# Mutating an antibody Fv against a DUF6916 protein

The target is a DUF6916 domain-containing protein from Chloroflexota.

Target sequence: MLDKMTKDSFEPYVNQIFNLDLDGQGLVPLQLTSVVSHPAYSGYQRAAPEGATLRQEGFTLTFRGPTRPALPQRMYNLAHESIGKLDMIFLVPVGEDGHGRIYEAVFN

Starting Fv, numbered sequentially along each chain: VH: EVQLVQSGAEVKKPGSSVKVSCKASGGNFRKFFISWVRQAPGQGLEWMGGYNILYDTLNYAQKFQGRVTITADESTSTAYMELSSLRSEDTAVYYCARSPVLEEVEEEDNLTPLDYWGQGTLVTVSS VL: DIQMTQSPSSLSASVGDRVTITCRASQSISRALNWYQQKPGKAPKLLIYDLDWLYSGVPSRFSGSGSGTDFTLTISSLQPEDFATYYCQQDNNYPYTFGQGTKLEIK

The two are predicted to dock like this:
Amino acid sequence: MLDKMTKDSFEPYVNQIFNLDLDGQGLVPLQLTSVVSHPAYSGYQRAAPEGATLRQEGFTLTFRGPTRPALPQRMYNLAHESIGKLDMIFLVPVGEDGHGRIYEAVFN
Amino acid sequence: EVQLVQSGAEVKKPGSSVKVSCKASGGNFRKFFISWVRQAPGQGLEWMGGYNILYDTLNYAQKFQGRVTITADESTSTAYMELSSLRSEDTAVYYCARSPVLEEVEEEDNLTPLDYWGQGTLVTVSS
Amino acid sequence: DIQMTQSPSSLSASVGDRVTITCRASQSISRALNWYQQKPGKAPKLLIYDLDWLYSGVPSRFSGSGSGTDFTLTISSLQPEDFATYYCQQDNNYPYTFGQGTKLEIK
């Protein structure tokens, strides 16, 4: 379902809160701080039957969260008030700053 | 979602003990950090101690060390706080509260704010 | 133990006012500062944790700021349901400690 999302699906919501669900235990707020496009990795253009789709650009979401918890790298379920559910988002911790911890989610 | 329901009010004599229960529903009790916080009439909040059930670690405020015992029973999803050698100054509302604990996260990097609270238990200590 | 001192002890304000409440720690607690709201006869409710992170469902008129030892809770436009007692709390070191509270009353 969410595989159809693009950079434009998220860009209006930069600086807004996405809630991460801790497996029904509670919510952790994550602020979307940027959406940056990049080339999608395709590896190969296969000779496909009719309907072959050209590759689209990938994009990366950057989030800031509280210093605790220090979220490990794994799949998480997120939600946003306007976008709705964002299931199975792979978050990678990439650092921290004076405002919290920084995470990235890469969409191919 | 998560609810914490405490045992009823108690009237105690000086020198006795009280044991307050805190039954959890919702969430995963094994992964709770349970704190006990008291509030004397007209006064502020005072943290007494906490029990991280997942890591089996106890921390008591020094003021209560030796008088307070915090325990948990996973089979009934119930935490307990026992305060002994009661004095009139121990008259207060006693709250249980929890923080969720992520199994894959070290204790010092885990959640610590108290997001769900019990309704409180009034303990009155009088002659 | 880390002492938490709130100021003022009480204040009166009108609906629509901007209100600030301060909290000072006796030593640096980094970002480990939480704010709770308590109404008479009720348990406290978490408003803000880790300095300035709003707990889920808390209105955006609440905000936290500060660093190290000096912290502020701000209510940008006071609403009738905001009249309560507010507590700061540190969770940097055991024992966790609360400020003495700030009672916010209707003028």

All structures here are computed, so every effect on binding is a prediction rather than a measurement.

## Design 1: Light-chain W53L

Light-chain W53L, in CDR-L2, is predicted to boost binding. Trp53 lies across target Pro29, Gln31, Arg64, Gly65 and Pro66. Leucine still covers the prolines and glycine but leaves the polar Gln31 and Arg64.

Light-chain Asp52 now forms a salt bridge with target Arg64, and light-chain Tyr49 hydrogen-bonds to the target backbone at Arg68. The smaller side chain may allow a better fit, although light-chain Arg31 comes near the positive charge of target Arg64 and heavy-chain Val105 leaves target Pro72. This design becomes the parent, the basis for further mutation and comparison.

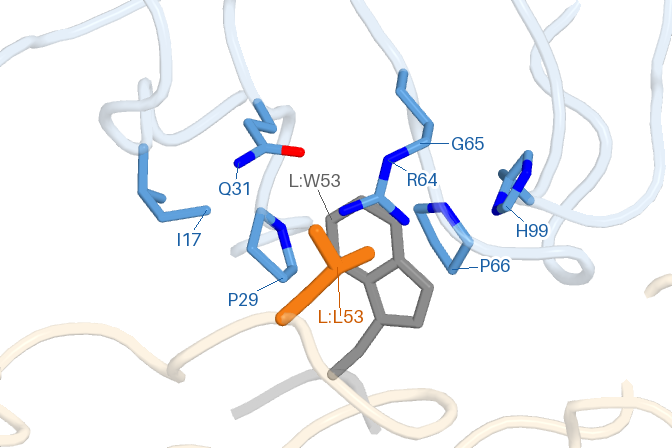
Light-chain W53L, with the old side chain in gray, the new in orange, and target residues including Pro29, Arg64 and Pro66 in blue. These views use one predicted model apiece and draw its polar contacts as dashes; the text goes by what most predictions agree on, which may be fewer bonds.

## Design 2: Light-chain L54W

Light-chain L54W leaves predicted binding about the same. In CDR-L2, Leu54 only grazes target Ile17 and Pro29, whereas the larger tryptophan rests against Ile17. That added hydrophobic contact appears to be worth little, and the parent is retained.

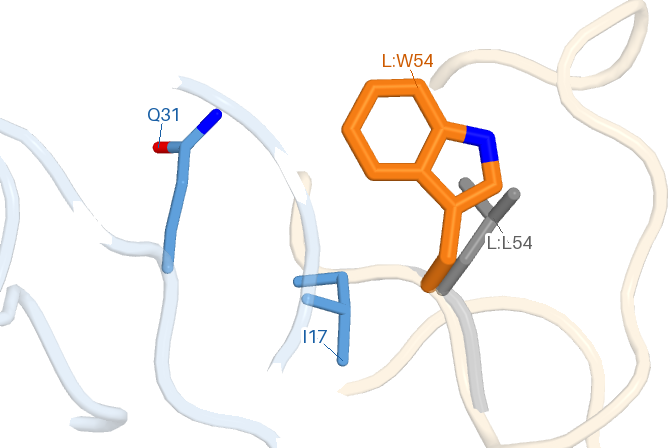
Light-chain L54W beside target Ile17 and Gln31.

## Design 3: Light-chain D50F

With light-chain D50F, the design ranks far lower. Asp50, in CDR-L2, sits against target Pro66 and Thr67 and hydrogen-bonds to both the backbone and side chain of Thr67. A phenyl ring cannot make these bonds, but the variant has no reliably modeled pose, so the cause of the drop is uncertain. The parent stands.

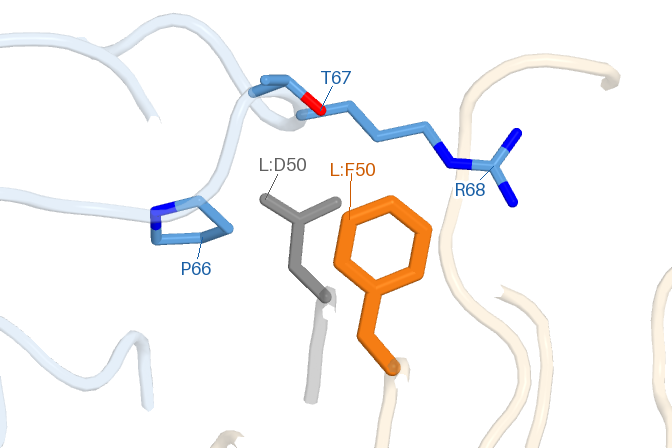
Light-chain D50F with target Pro66, Thr67 and Arg68.

## Design 4: Heavy-chain G27P and L102Y

Heavy-chain G27P and L102Y together are strongly disfavored by the calculation. In CDR-H1, Gly27 brushes target Gly24 and Gln25, while proline makes no lasting contact. In CDR-H3, tyrosine meets target Leu22 and Pro69 just as Leu102 does.

Nearby, heavy-chain Asn28 trades its backbone hydrogen bond to target Gln25 for packing there and a bond to the backbone of target Asp23. Light-chain Tyr49 loses its bond to target Arg68, while heavy-chain Leu111 gains one. Rigid proline may distort its loop, or tyrosine may be too bulky, but neither mutation is tested alone. Both are dropped.

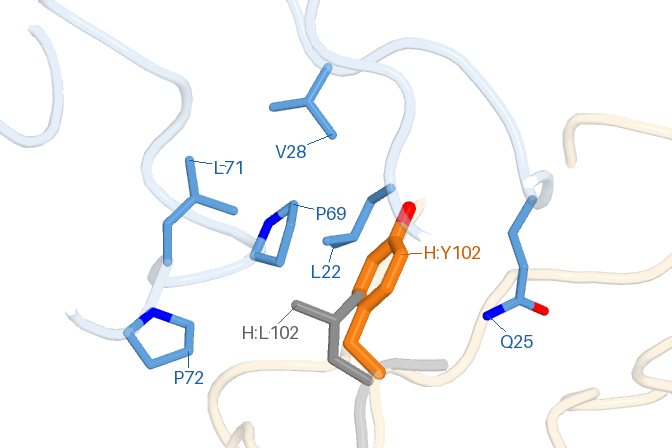
Heavy-chain L102Y among target residues including Leu22, Pro69 and Pro72.

## Design 5: Heavy-chain L111D and D115Y

Heavy-chain L111D and D115Y, both in CDR-H3, make predicted binding stronger. Leu111 lies against target Arg68, and aspartate keeps that contact while adding a salt bridge. Asp115 scarcely reaches target Gln25 and Gly26, whereas tyrosine covers Gly26 and Leu27 and hydrogen-bonds to the Leu27 backbone.

Each new side chain plausibly suits its site: a carboxylate meets a positive charge, and a flat ring lies on a strand where glycine leaves the backbone accessible. Their contributions cannot be separated. Heavy-chain Val105 also returns to target Pro72, while heavy-chain Thr112 leaves target Arg68. Both mutations enter the parent.

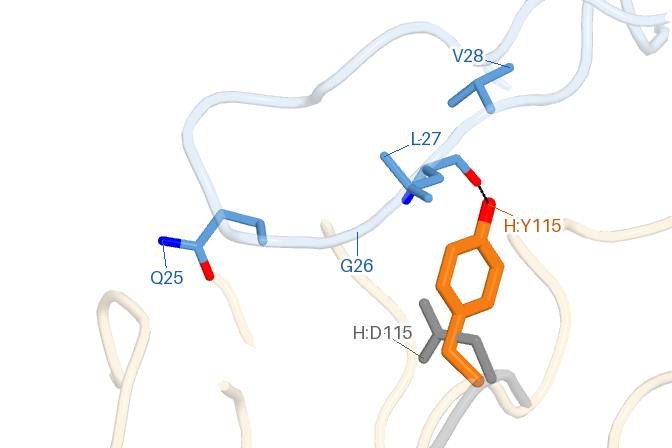
Heavy-chain D115Y along target Gln25, Gly26, Leu27 and Val28.

## Design 6: Heavy-chain P100N and light-chain N92D

Combining heavy-chain P100N with light-chain N92D gives a design that ranks about level with the parent. Pro100, in CDR-H3, touches target Leu22 and Gln25. Asparagine gives up Leu22 but adds a hydrogen bond to the Gln25 backbone. Position 92, in CDR-L3, stays at the fringe of target Arg68 despite its new charge, and heavy-chain Asp111 loses its packing and salt bridge with that arginine. Gains and losses may cancel, and neither mutation is kept.

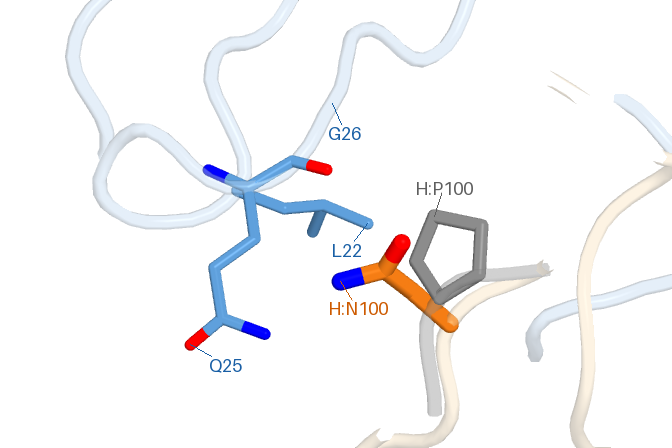
Heavy-chain P100N near target Leu22, Gln25 and Gly26.

## Design 7: Heavy-chain K31L and light-chain L53W

Heavy-chain K31L with the light-chain reversion L53W is predicted to bind much worse. In CDR-H1, leucine contacts target Gln25 as lysine does. The restored tryptophan again extends onto target Arg64.

Elsewhere, heavy-chain Asp109 and Asp111 lose their salt bridges to target Arg101 and Arg68, respectively, and heavy-chain Asn28 loses its bond to target Gln25. The result agrees with the preference for Leu53 in Design 1, though K31L may share the cost. The parent is unchanged.

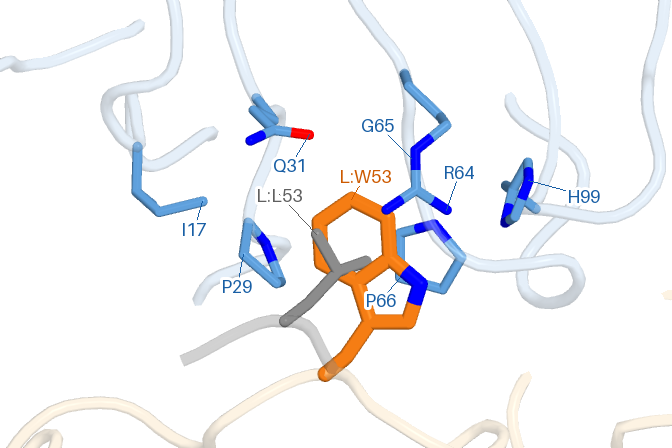
Light-chain L53W over target residues including Pro29, Arg64, Gly65 and Pro66.

## Design 8: Light-chain D50F and D91N

Paired light-chain D50F and D91N rank higher than the parent. Phe50 gives up the aspartate's hydrogen bonds to target Thr67 but spreads across target Gly65, Pro66, Thr67, His99 and Gly100, where the glycines can let a ring approach closely. In CDR-L3, Asn91 keeps the backbone hydrogen bond to target Arg68 and loses the salt bridge. Light-chain Arg31 also releases the backbone of target Gly98.

D50F alone ranks far lower in Design 3, so its effect appears to depend on context. The difference could come from D91N, the heavy-chain mutations of Design 5, or both; the contacts do not settle it. This design becomes the parent.

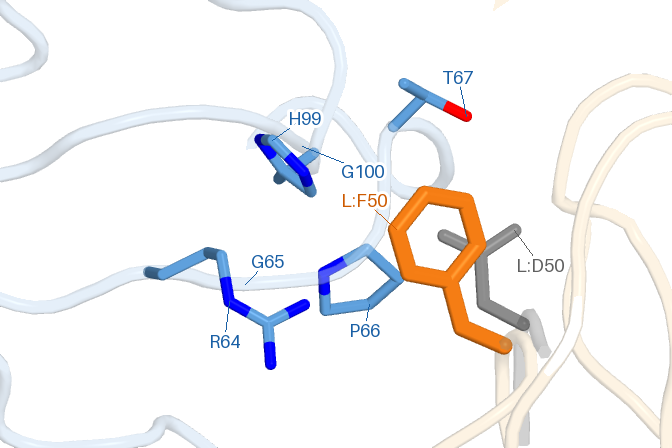
Light-chain D50F with target residues including Gly65, Pro66, Thr67, His99 and Gly100.

## Design 9: Light-chain F50L and D52E

Light-chain F50L and D52E are predicted to diminish binding sharply. In the parent, Phe50 covers the patch around target Pro66, and Asp52 pairs with target Arg64. The variant cannot be placed on the target with confidence. Both mutations look conservative, but leucine lacks the flat ring and glutamate holds its charge farther out, so either could spoil the fit. Neither is carried forward.

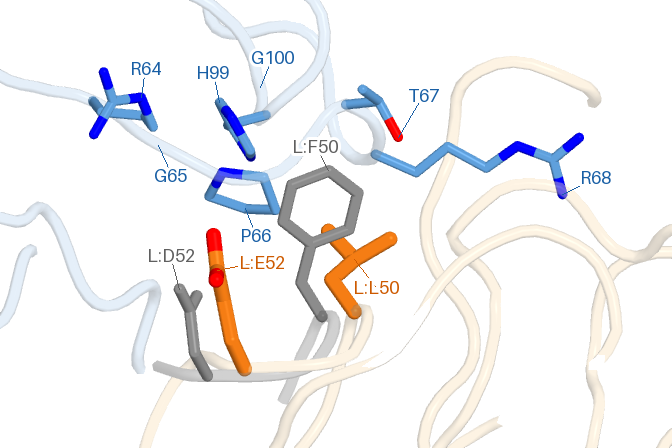
Light-chain F50L and D52E near target residues including Arg64, Pro66 and His99.

## Design 10: Heavy-chain V105E

Heavy-chain V105E makes predicted binding weaker. Val105, in CDR-H3, rests on target Pro72, whereas glutamate finds no stable partner. Heavy-chain Asp109 also loses its packing and backbone hydrogen bond with target Ala70, and heavy-chain Pro100 leaves target Leu22. A new backbone bond from heavy-chain Lys31 to target Gln25 evidently does not compensate. A charged group probably suits the nonpolar proline ring poorly and unsettles the loop. Valine stays.

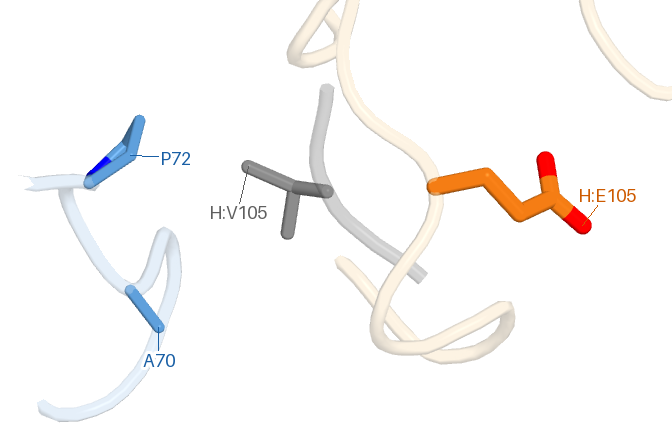
Heavy-chain V105E beside target Ala70 and Pro72.

## Design 11: Heavy-chain V105E and light-chain N91K

When heavy-chain V105E is joined by light-chain N91K, the design ranks far below the parent. No dependable pose shows what replaces the contacts of Val105 with target Pro72 and Asn91 with target Arg68. Since V105E alone costs less, lysine probably adds a penalty, perhaps by bringing a positive charge toward Arg68. Both mutations are discarded.

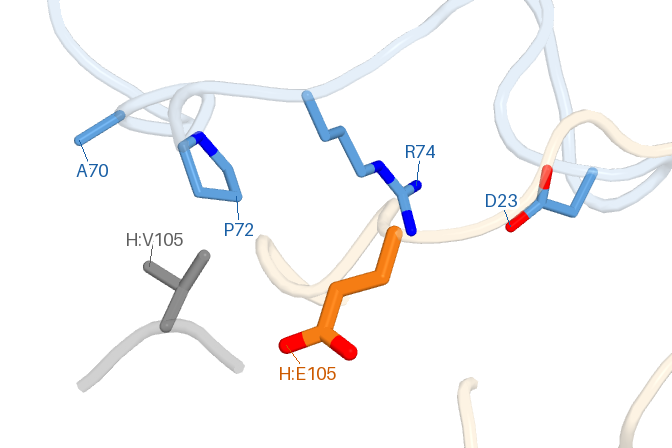
Heavy-chain V105E, laid onto the parent's pose, with target Asp23, Ala70, Pro72 and Arg74.

## Design 12: Heavy-chain D111Q and light-chain Y55W

Heavy-chain D111Q and light-chain Y55W have little net effect on predicted binding. Gln111 stays against target Arg68, with a hydrogen bond in place of the salt bridge. In CDR-L2, Trp55 keeps the tyrosine's contact with target Leu27 and also reaches Pro29.

Among other shifts, the heavy-chain Glu108 backbone bonds to target Arg68, and heavy-chain Arg98 loses a bond to target Gln25. A neutral polar residue may therefore serve at position 111, at least alongside Trp55. The parent is retained.

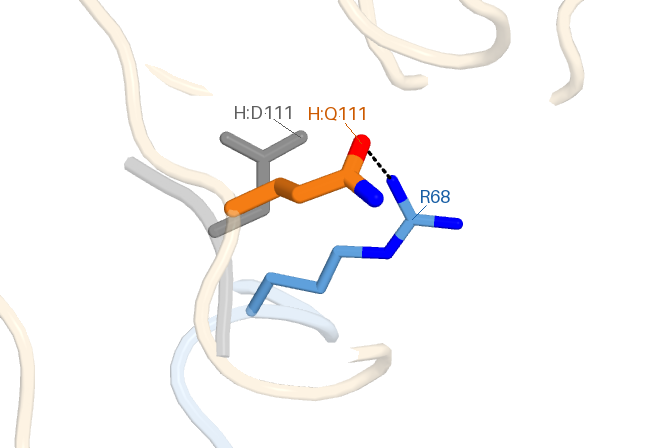
Heavy-chain D111Q next to target Arg68.

## Design 13: Heavy-chain D111W and light-chain R31Q

The combination of heavy-chain D111W and light-chain R31Q is disfavored by the calculation. Tryptophan touches target Arg68 but cannot form the salt bridge, and heavy-chain Asp109 loses its own bridge to target Arg101. In CDR-L1, glutamine removes the like charge near target Arg64 and bonds to the side chain of target His99 instead of its backbone. The lost ion pairs may outweigh any relief from repulsion, though either mutation could be responsible. Neither is kept.

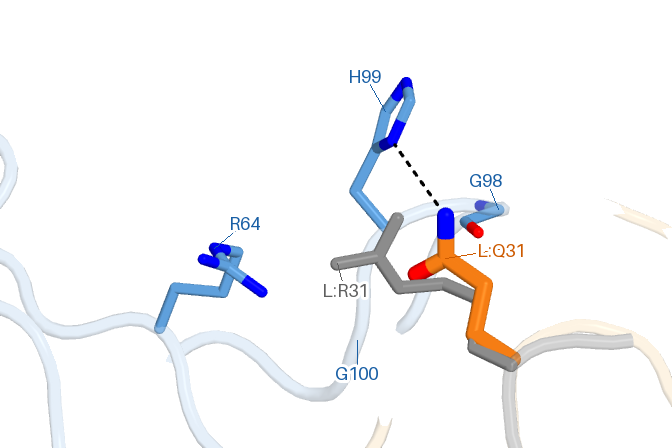
Light-chain R31Q with target Arg64, Gly98, His99 and Gly100.

## Design 14: Heavy-chain P100V

Heavy-chain P100V is predicted to bind about as well as the parent. Valine, compact and nonpolar like proline, preserves the contacts with target Leu22 and Gln25. Heavy-chain Tyr116 engages target Gln25 as heavy-chain Asn28 and Arg98 lose contacts there, and light-chain Tyr96 hydrogen-bonds to target Arg68. The exchange appears even, and proline remains.

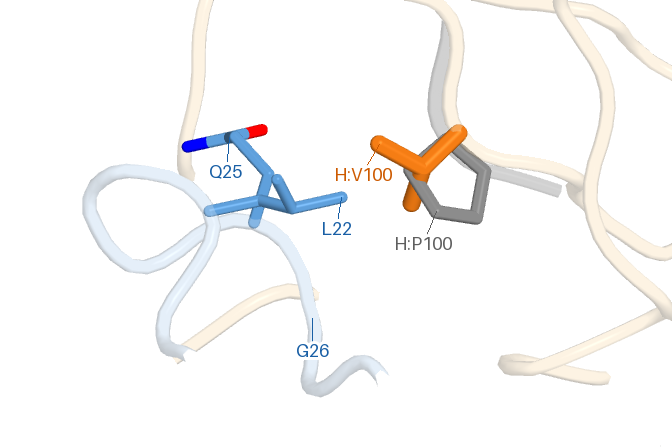
Heavy-chain P100V beside target Leu22, Gln25 and Gly26.

## Design 15: Light-chain A32K and N91R

With light-chain A32K and N91R, predicted binding is far weaker. Ala32, in CDR-L1, lies just within reach of target Arg68, and Asn91 bonds to it through its backbone. The variant yields no trustworthy pose, but long, positive side chains beside that arginine would be expected to crowd and repel it. The parent stands.

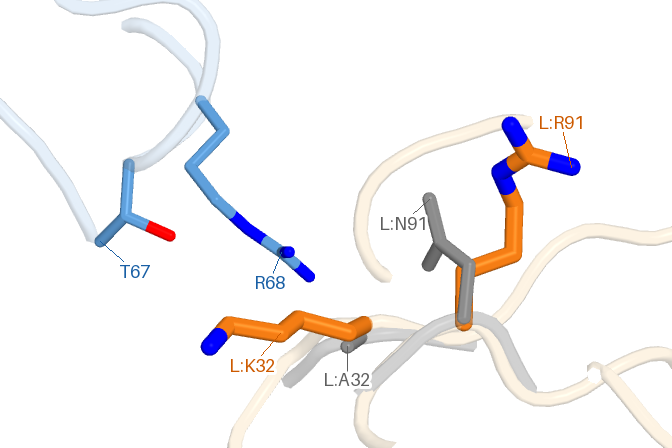
Light-chain A32K and N91R, laid onto the parent's pose, near target Thr67 and Arg68.

## What this target wants from a binder

Design 8 is the best overall and ranks far above the starting Fv, with a confidently predicted interface. It carries heavy-chain L111D and D115Y and light-chain D50F, W53L and D91N.

Final sequence: VH: EVQLVQSGAEVKKPGSSVKVSCKASGGNFRKFFISWVRQAPGQGLEWMGGYNILYDTLNYAQKFQGRVTITADESTSTAYMELSSLRSEDTAVYYCARSPVLEEVEEEDNDTPLYYWGQGTLVTVSS VL: DIQMTQSPSSLSASVGDRVTITCRASQSISRALNWYQQKPGKAPKLLIYFLDLLYSGVPSRFSGSGSGTDFTLTISSLQPEDFATYYCQQNNNYPYTFGQGTKLEIK

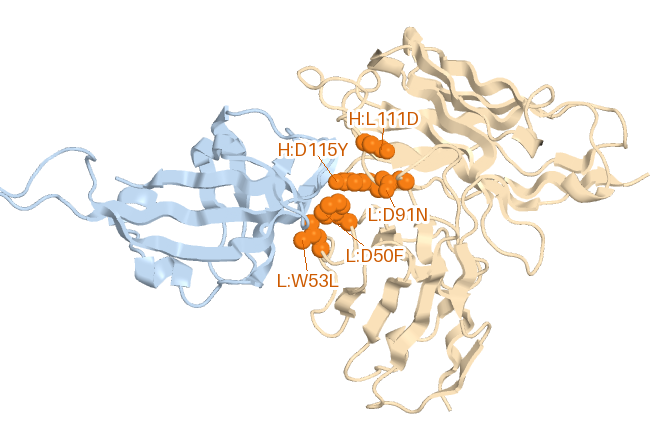
The final complex, with the target in pale blue, the binder in pale orange and side chains that differ from the start as orange spheres.

The predictions favor acidic or neutral polar partners for the target's arginines. Heavy-chain Glu104, Asp109 and Asp111 pair with target Arg74, Arg101 and Arg68, respectively, and light-chain Asp52 pairs with target Arg64. Not every salt bridge seems necessary, since light-chain Asn91 holds Arg68 through its backbone alone. Heavy-chain Asn28 and Arg98 add hydrogen bonds to target Gln25.

On the target's prolines, glycines and leucines, the calculation favors hydrophobic side chains of suitable shape. These are aliphatic at light-chain Leu53 and heavy-chain Pro100, Leu102 and Val105, and aromatic at heavy-chain Tyr115 and light-chain Phe50. The last is favored only in combination, so it is best kept with light-chain Asn91 and the heavy-chain mutations.

The predictions argue against tryptophan at light-chain 53, glutamate at heavy-chain 105, and positive side chains near target Arg68, especially at light-chain 91.